# An antibody Fv against TonB, swap by swap

The binder covers a surface of the energy transducer TonB from Desulfovibrio sp. made of several strands and the loop at the start of the sequence shown. All structures and outcomes here are computed, so every change in binding is a prediction rather than a measurement.

Target: MEAPDTTVGGGGLNDVYMGQVMLAVRPNWSFTSATRLNLVCVVRVKVNLQGEVEKVDVTQSSGNAQYDSSAANAIWRTSRAGAFPPPPSEQYTELDLVFTLNELMGR

Starting Fv: VH: QVQLVQSGAEVKKPGSSVKVSCKASGGTFSKYGISWVRQAPGQGLEWMGGISPKLGLTNYAQKFQGRVTITADESTSTAYMELSSLRSEDTAVYYCARQRRITFYDAMAVWGQGTTVTVSS VL: QSVLTQPPSVSEAPRQRVTISCSGSSSNIGNSDVNWYQQLPGKAPKLLIYYDDKRASGVSDRFSGSKSGTSASLAISGLQSEDEADYYCAALDHSLNAGVFGGGTQLTVL

A model of the two together, with the target as the first chain:
Amino acid sequence: MEAPDTTVGGGGLNDVYMGQVMLAVRPNWSFTSATRLNLVCVVRVKVNLQGEVEKVDVTQSSGNAQYDSSAANAIWRTSRAGAFPPPPSEQYTELDLVFTLNELMGR
Amino acid sequence: QVQLVQSGAEVKKPGSSVKVSCKASGGTFSKYGISWVRQAPGQGLEWMGGISPKLGLTNYAQKFQGRVTITADESTSTAYMELSSLRSEDTAVYYCARQRRITFYDAMAVWGQGTTVTVSS
Amino acid sequence: QSVLTQPPSVSEAPRQRVTISCSGSSSNIGNSDVNWYQQLPGKAPKLLIYYDDKRASGVSDRFSGSKSGTSASLAISGLQSEDEADYYCAALDHSLNAGVFGGGTQLTVL
């Protein structure tokens, strides 16, 4: 039996929990830039079964430090607000969140 | 069970290129990153680069930047590594490995059998 | 020179415990997960430990990983002759934006 897909963003969102994570984090994300580049970073999140974020690691940089920080900050803000959805099982305690600028901006 | 099966051994002349394939048997690469790692005779492991096939993102170790190209074909569950401008010091066993996660680098959970590339005149 | 530093060799008697060190920096071990690989003679590497201290599927609980600051350790208890292999630590290096390996440690069980 294959483990569930724990990637959020960038497609492959067939799981209810992963959808809840995206809905919770996105409102806490902000980034202001005139760039025309479609910046993409991947942030690895370790979260306990109570929904408390324990670690945030940018495992794939966009090449733009401010963009990478905006993604990490969105996750921390979501956690501090108590809004990060508790994982349904230990399989969901380590997540990859994909932050794609064009997708987040609605373009 | 997922297995990674690599193309066969190659003997190449300096200045030429080699392209090694890595096919997932009984599975897919679609949600996993793929790393390429080489090992020269009697030497340690050296990470060359990795690809996230679904995200279309690739990163290379600086040593190989400009000479290595890593690609993936999701429809055939096959990854490729091409190394150009070959030198004798490129003689090595080249491994592909499927990572645990979707990023260009992560823990390499499943390894191919290796492909020996010999560069000699 | 390897980005991560490991002793070139270690040896210990059967049934004893050995540790293999891996020293890095804030750009790698200090800020990213450490993974360990076993490579038996003539074989492809095999993942032993991922994310600092988690055992891969099918790996004996005789193997354990730990990390402190910019250094990591692999411990092997109850040494057996089949543990003779080369062992590599690895991590993402954020400055190089690349995976990095240690130079490898040859374990001999005497």
């Amino acid at each position: 039996m294959e483990a569930p897909d724990t990637t959020v963003g960038g497609g492959g969102l067939n799981d209810v929990y992963m959808g809840q994570v995206m809905l919770a984090v996105r409102p806490n994300w902000s980034f202001t830039s005139a760039t025309r580049l479609n910046l993409v970073c991947v942030v690895r999140v370790k979260v306990n079964l109570q929904g408390e974020v324990e670690k945030v690691d940018v495992t794939q940089s966009s090449g733009n430090a401010q963009y990478d920080s905006s993604a990490a900050n969105a996750i921390w803000r979501t956690s501090r607000a108590g809004a990060f959805p508790p994982p349904p099982s230990e399989q969901y305690t380590e997540l990859d969140l994909v932050f794609t600028l064009n997708e987040l901006m609605g373009r | 069970q997922v297995q990674l099966v690599q193309s066969g051994a190659e003997v190449k002349k300096p200045g030429s290129s080699v392209k090694v394939s890595c096919k997932a048997s009984g599975g897919t690469f679609s949600k996993y990153g793929i790393s390429w790692v080489r090992q020269a005779p009697g030497q340690g492991l050296e990470w060359m680069g990795g690809i996230s096939p679904k995200l279309g993102l690739t990163n290379y170790a600086q040593k190989f930047q400009g000479r290595v190209t890593i690609t993936a074909d999701e429809s055939t569950s096959t990854a490729y590594m091409e190394l150009s401008s070959l030198r004798s010091e490129d003689t090595a066993v080249y491994y592909c490995a499927r990572q645990r996660r979707i990023t260009f680098y992560d823990a390499m959970a499943v390894w191919g059998q290796g492909t020996t590339v010999t560069v000699s005149s | 020179q390897s980005v991560l530093t490991q002793p070139p060799s270690v040896s210990e008697a059967p049934r004893q415990r050995v540790t293999i060190s891996c020293s890095g920096s804030s750009s790698n071990i200090g800020n990213s997960d450490v993974n360990w690989y076993q490579q038996l003679p003539g074989k492809a590497p095999k993942l032993l430990i991922y994310y600092d201290d988690k055992r891969a599927s099918g790996v004996s609980d005789r193997f354990s990983g730990s990390k402190s600051g910019t250094s990591a350790s692999l411990a092997i208890s109850g040494l057996q002759s089949e543990d003779e292999a080369d062992y590599y630590c690895a991590a993402l290096d954020h400055s190089l934006n690349a995976g990095v390996f240690g130079g490898g440690t040859q374990l001999t069980v005497l």

Binder residues are marked HC (heavy chain) or LC (light chain), and unmarked residues belong to the target. Numbering runs sequentially along each chain and follows no antibody scheme. Each round tests a swap against the parent sequence, the best design so far.

## Around target G10, K55 and Q60

Round 1. Would HC K54V, in CDR-H2, strengthen the binder's grip on the target?

Result: No, it weakens the predicted grip. The lysine only grazes G10, and the valine variant cannot be placed with confidence. So faint a contact does not explain the loss.

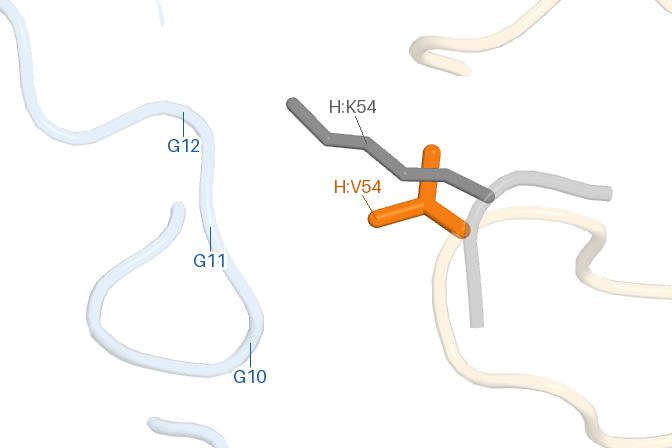
HC K54V is laid onto the parent's pose near target G10, G11 and G12, with the old side chain gray, the new one orange and the target residues blue. Each close-up shows one of several predicted models, with close polar atoms joined by dashes; the description keeps to bonds found in a majority of the models.

Round 2. Should LC S32G, in CDR-L1, count as a gain in binding?

Result: No, it is predicted to lose binding. The serine brushes K55 and D57, while the glycine variant has no reliable pose. Glycine may make the loop too flexible.

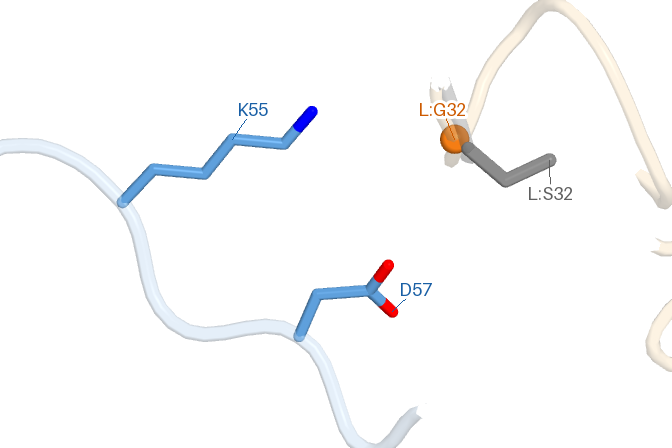
LC S32G is overlaid on the parent's pose beside target K55 and D57.

Round 3. Would HC F104N, in CDR-H3, be a gain or a loss for binding?

Result: A predicted loss. The phenylalanine rests against Q60, and with asparagine the binder's placement becomes uncertain. A small polar amide may be a poor substitute for that packing surface.

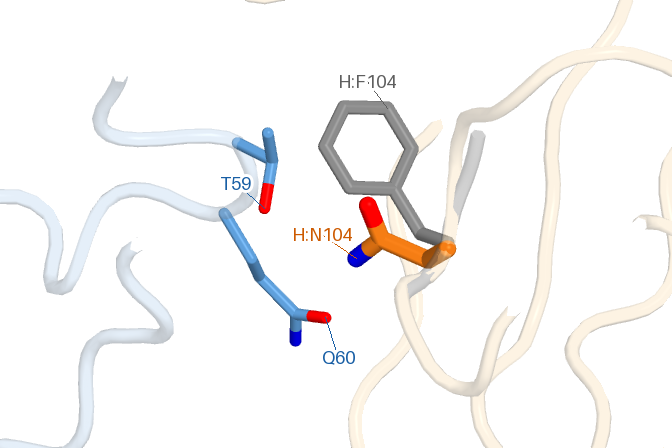
HC F104N is shown with target T59 and Q60.

## The target's N-terminal loop

Round 4. Does the CDR-H1 variant HC K31R bind more tightly than the parent sequence?

Result: Yes, it is modelled to bind more tightly and becomes the parent sequence. Arginine keeps the lysine's packing against D5 and adds a hydrogen bond to the backbone of A3. Elsewhere, HC T103 gains contact with Q60. The guanidinium group probably helps by spreading more hydrogen-bond donors along this acidic loop while preserving the positive charge.

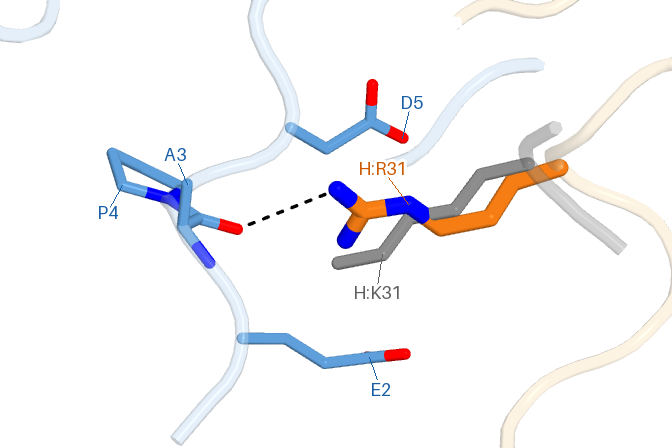
HC K31R is shown with target E2, A3, P4 and D5.

Round 5. Can HC Y32F, next door in CDR-H1, out-bind the parent sequence?

Result: No, the prediction is a tie, and tyrosine stays. Both rings only skim E2. The hydroxyl bonds to E2 in the starting model but not in this parent, which may be why removing it matters little.

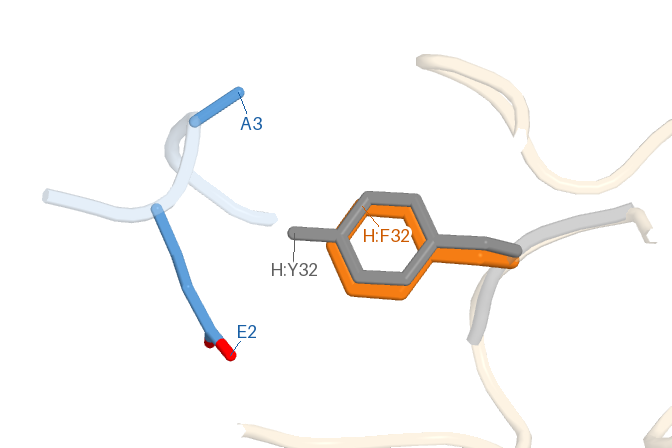
HC Y32F is shown with target E2 and A3.

Round 6. Would HC R98S, at the base of CDR-H3, strengthen the grip?

Result: No, the computed grip weakens. The arginine forms a salt bridge with E2, and the serine variant yields no dependable pose. Short, neutral serine presumably cannot replace that charge pair.

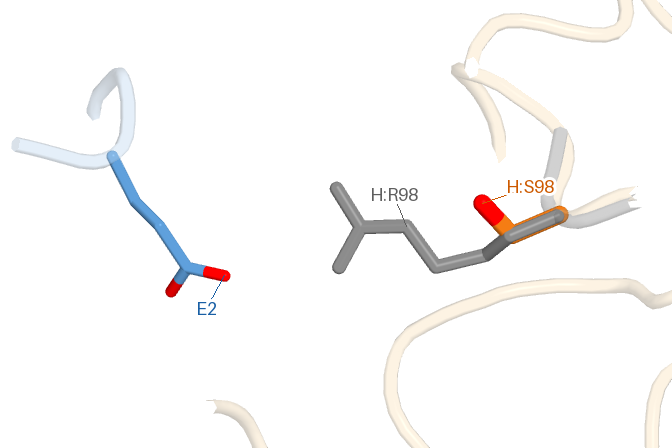
HC R98S is overlaid on the parent's pose beside target E2.

## The face of the strands

Round 7. Should HC L57Q, in CDR-H2, be considered a gain-of-binding variant?

Result: Yes, it gains predicted binding and is carried forward. Leucine lies against V40 and Q60, whereas glutamine scarcely reaches either, so the contacts do not explain the gain. A polar side chain might better suit a partly exposed position.

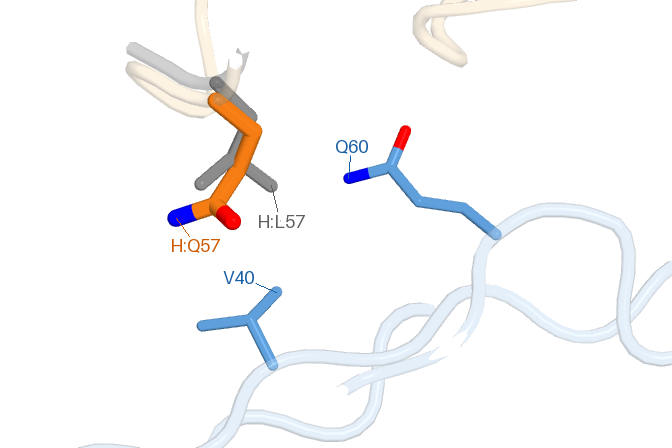
HC L57Q is shown with target V40 and Q60.

Round 8. Would HC R101Y, in CDR-H3, be a gain or a loss?

Result: A large predicted loss. Despite lying near the like-charged R44, the arginine forms salt bridges with E94 and D96, packs against D96 and hydrogen-bonds to T6. The tyrosine variant cannot be positioned reliably, probably because a neutral ring leaves both acids without their partner.

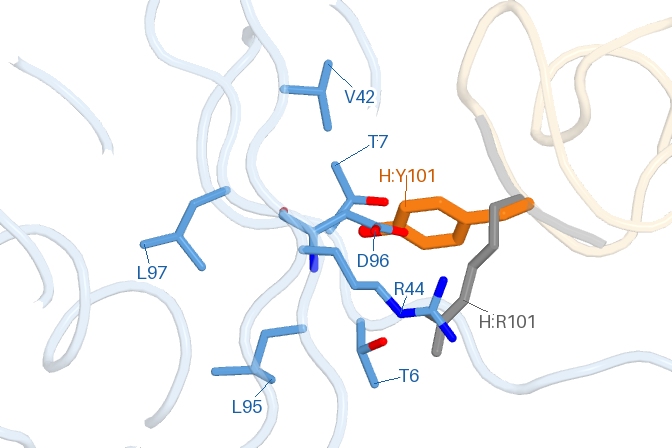
HC R101Y is overlaid on the parent's pose among target residues including T6, R44 and D96.

Round 9. Does HC F104N, tried on the current parent sequence, bind more tightly?

Result: No, predicted binding is weaker again. This time asparagine keeps the phenylalanine's backbone hydrogen bond and packing with Q60. HC Q57 gains packing with V40 and HC I102 with T7, but HC R31 loses its bond to A3 and HC T103 its contact with T59. The cost may lie in these indirect shifts.

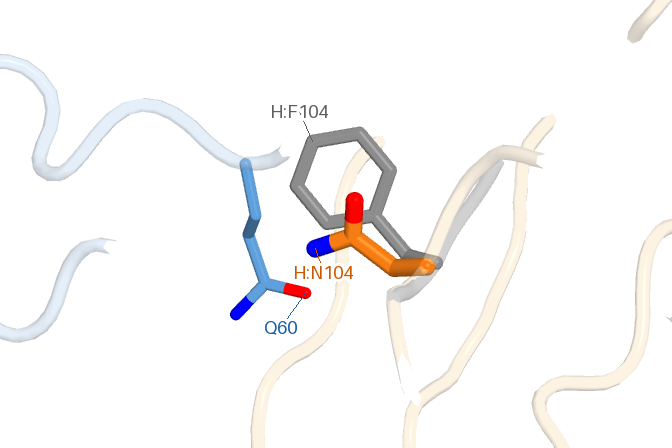
HC F104N is shown with target Q60.

Round 10. Can LC D33L, in CDR-L1, out-bind the parent sequence?

Result: No, it is predicted to fall far short. The aspartate pairs with K55, although the like-charged D57 is close, and the leucine variant has no trustworthy pose. The salt bridge apparently outweighs any repulsion that leucine would relieve.

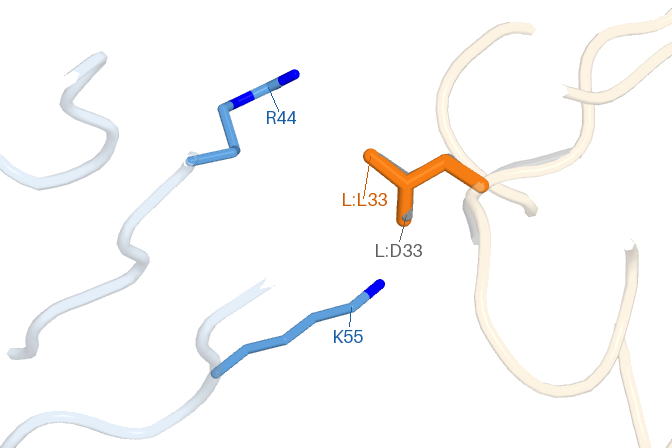
LC D33L is overlaid on the parent's pose beside target R44 and K55.

## Around target E2

Round 11. Would HC R98I strengthen the binder's hold?

Result: No, the modelled hold is far weaker. Isoleucine cannot make the arginine's salt bridge with E2, and the variant's placement is unresolved. Since both a small polar residue and a hydrophobic one lose here, charge and reach are the likely requirements.

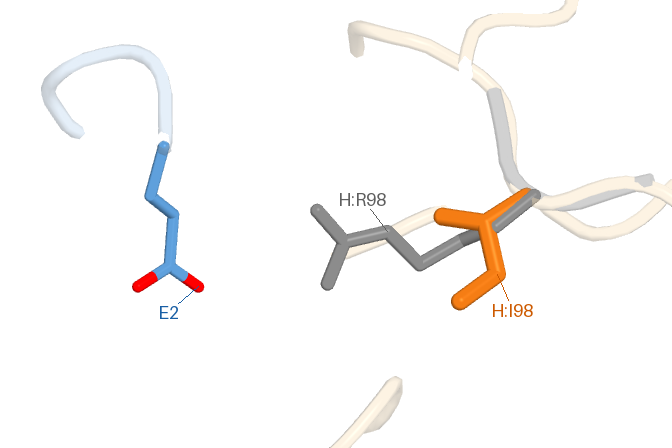
HC R98I is overlaid on the parent's pose beside target E2.

Round 12. Should HC R31L count as a gain in binding?

Result: No, it is expected to lose a great deal. In this parent the arginine bridges to E2, bonds to the A3 backbone and rests on D5. Leucine can make neither polar contact and gives no convincing pose. The order here, arginine over lysine over leucine, suggests that both charge and hydrogen bonding count.

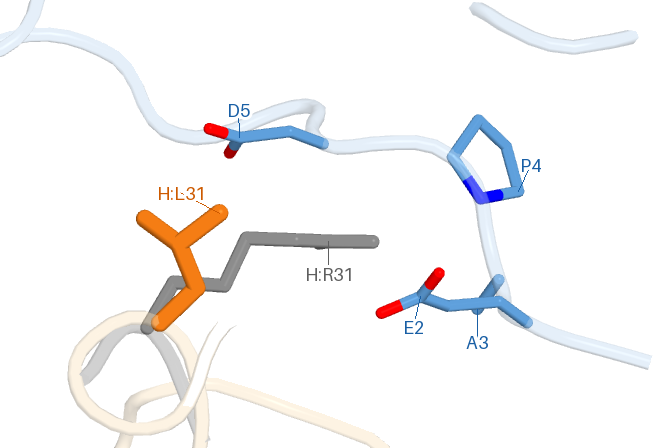
HC R31L is overlaid on the parent's pose along target E2 to D5.

## The D57 to Q60 strand and its neighbours

Round 13. Would LC N31F, in CDR-L1, be a gain or a loss?

Result: A computed loss. Asparagine lightly touches D57, and phenylalanine just reaches V58. Three contacts vanish elsewhere: HC R31 with A3, HC T103 with T59, and the hydrogen bond from LC Y51 to R44. The ring may nudge the binder aside while adding little packing of its own.

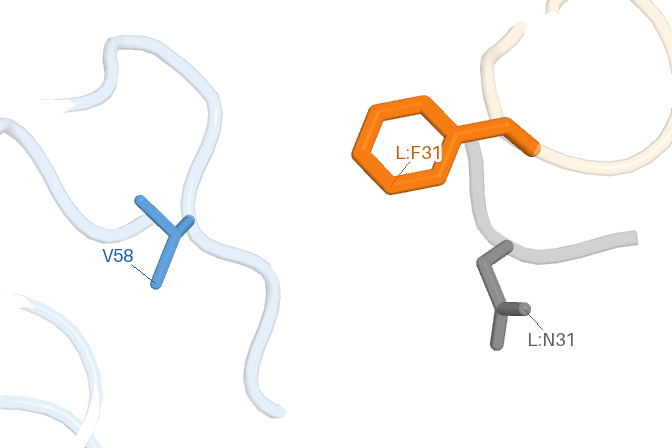
LC N31F is shown with target V58.

Round 14. Does HC F104T bind more tightly than the parent sequence?

Result: Yes, predicted binding is tighter, and the swap is kept. Threonine retains the backbone hydrogen bond and packing with Q60. Asparagine does too in round 9, so those contacts alone cannot explain the gain. Threonine's branched shape and methyl group may steady the loop and preserve some nonpolar surface without the ring's bulk.

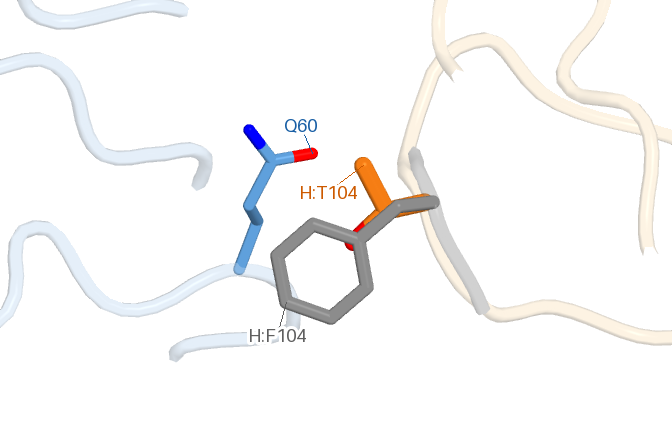
HC F104T is shown with target Q60.

Round 15. Can HC R101Y out-bind the parent sequence now that it carries HC T104?

Result: No, the prediction again falls far short. Here the arginine bonds to T6 and the E94 backbone and forms a salt bridge with D96. Tyrosine once more leaves the pose in doubt, suggesting that this polar network matters in both parents.

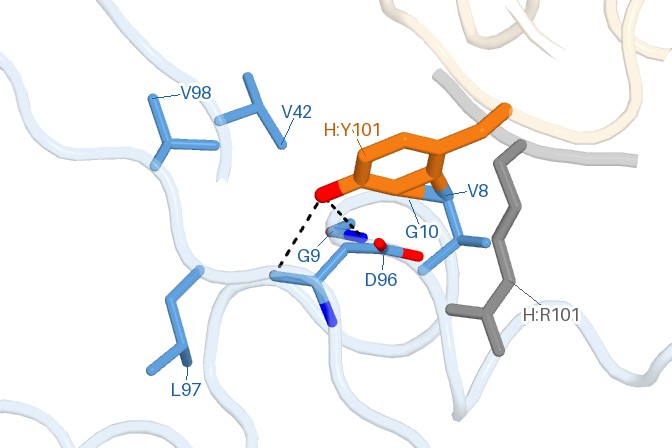
HC R101Y is shown with target residues including V42, D96 and V98.

## The surface facing CDR-L3 and CDR-L2

Round 16. Would LC H94K, in CDR-L3, strengthen the grip?

Result: Yes, it strengthens modelled binding and joins the parent sequence. Histidine's hydrogen bond to D57 becomes a salt bridge, and LC K67 no longer sits close to the like-charged K55. Lysine is more reliably protonated than histidine, which probably makes it the better partner for aspartate.

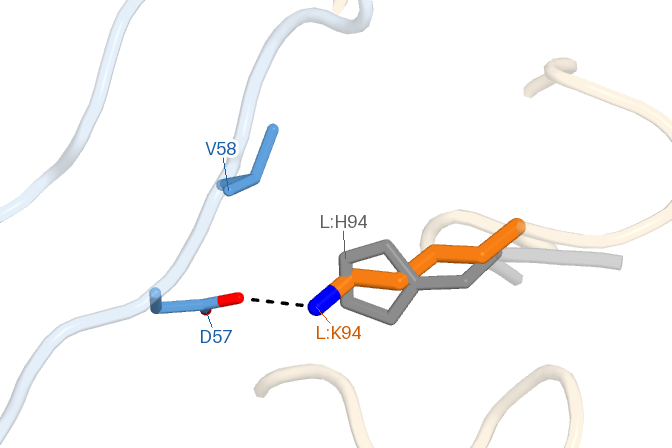
LC H94K is shown with target D57 and V58.

Round 17. Should LC L92K, also in CDR-L3, be considered a gain-of-binding variant?

Result: No, predicted binding drops sharply. Leucine's packing against T59 gives way to a hydrogen bond with the T59 backbone. HC T103 loses contact with T59 and HC T104 its packing with Q60, while HC R31 trades its A3 bond for a salt bridge with D5. A charge here seems to disrupt a patch that both chains pack against.

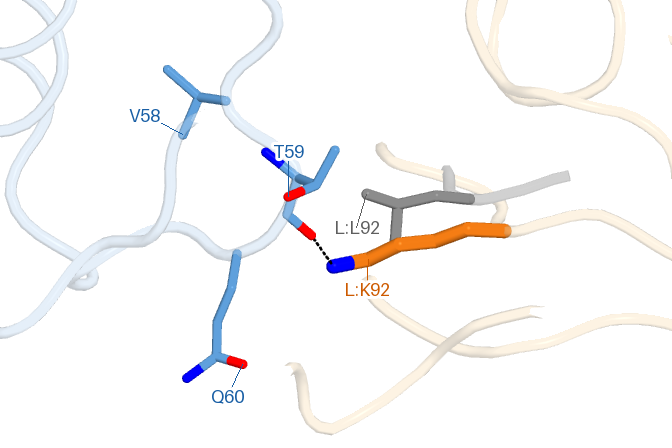
LC L92K is shown with target V58, T59 and Q60.

Round 18. Would LC Y51K, in CDR-L2, be a gain or a loss?

Result: A predicted loss. Tyrosine lies against R44, whereas lysine forms a salt bridge with E94. Meanwhile E2 loses its bonds to HC Y32 and HC R98, and HC R101 stops packing against D96. The new charge pair apparently costs more elsewhere than it earns.

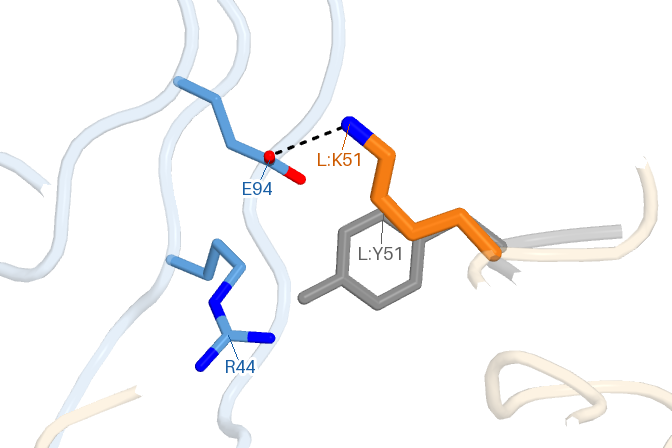
LC Y51K is shown with target R44 and E94.

## The whole interface

The best design carries HC K31R, HC L57Q, HC F104T and LC H94K. It is predicted to bind far better than the starting Fv, and its interface is modelled with confidence.

Final Fv: VH: QVQLVQSGAEVKKPGSSVKVSCKASGGTFSRYGISWVRQAPGQGLEWMGGISPKLGQTNYAQKFQGRVTITADESTSTAYMELSSLRSEDTAVYYCARQRRITTYDAMAVWGQGTTVTVSS VL: QSVLTQPPSVSEAPRQRVTISCSGSSSNIGNSDVNWYQQLPGKAPKLLIYYDDKRASGVSDRFSGSKSGTSASLAISGLQSEDEADYYCAALDKSLNAGVFGGGTQLTVL

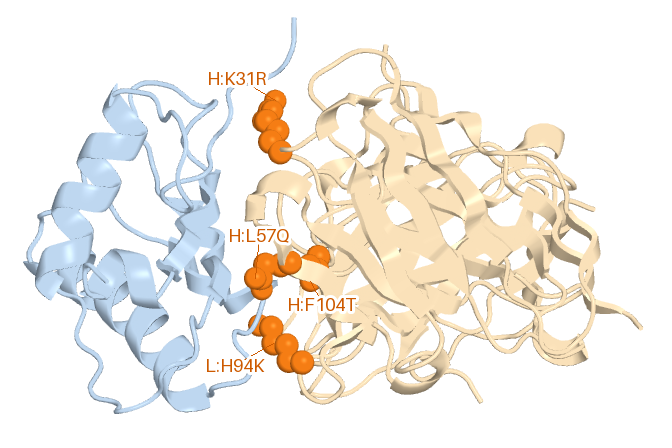
The final complex is shown with the target pale blue, the binder pale orange and the side chains that differ from the start as orange spheres.

The predictions favor matched charges across this surface: arginines at HC 31 and HC 98 for the acidic N-terminal loop, arginine at HC 101 for E94 and D96, aspartate at LC 33 for R44 and K55, and lysine at LC 94 for D57.

Among those charges, they favor neutral packing, with LC L92 on T59, LC Y51 on R44, HC Q57 on V40 and HC T104 on Q60. HC L55, HC I102 and HC T103 also pack against the target but are untested, and HC 32 accepts tyrosine or phenylalanine.

They disfavor neutralizing the salt-bridging residues, putting lysine at LC 51 or LC 92, and using asparagine at HC 104. Even at the lightly touching HC K54, LC N31 and LC S32, the swaps tried lose ground. A new hydrogen bond or salt bridge is predicted to help when the surrounding contacts survive it.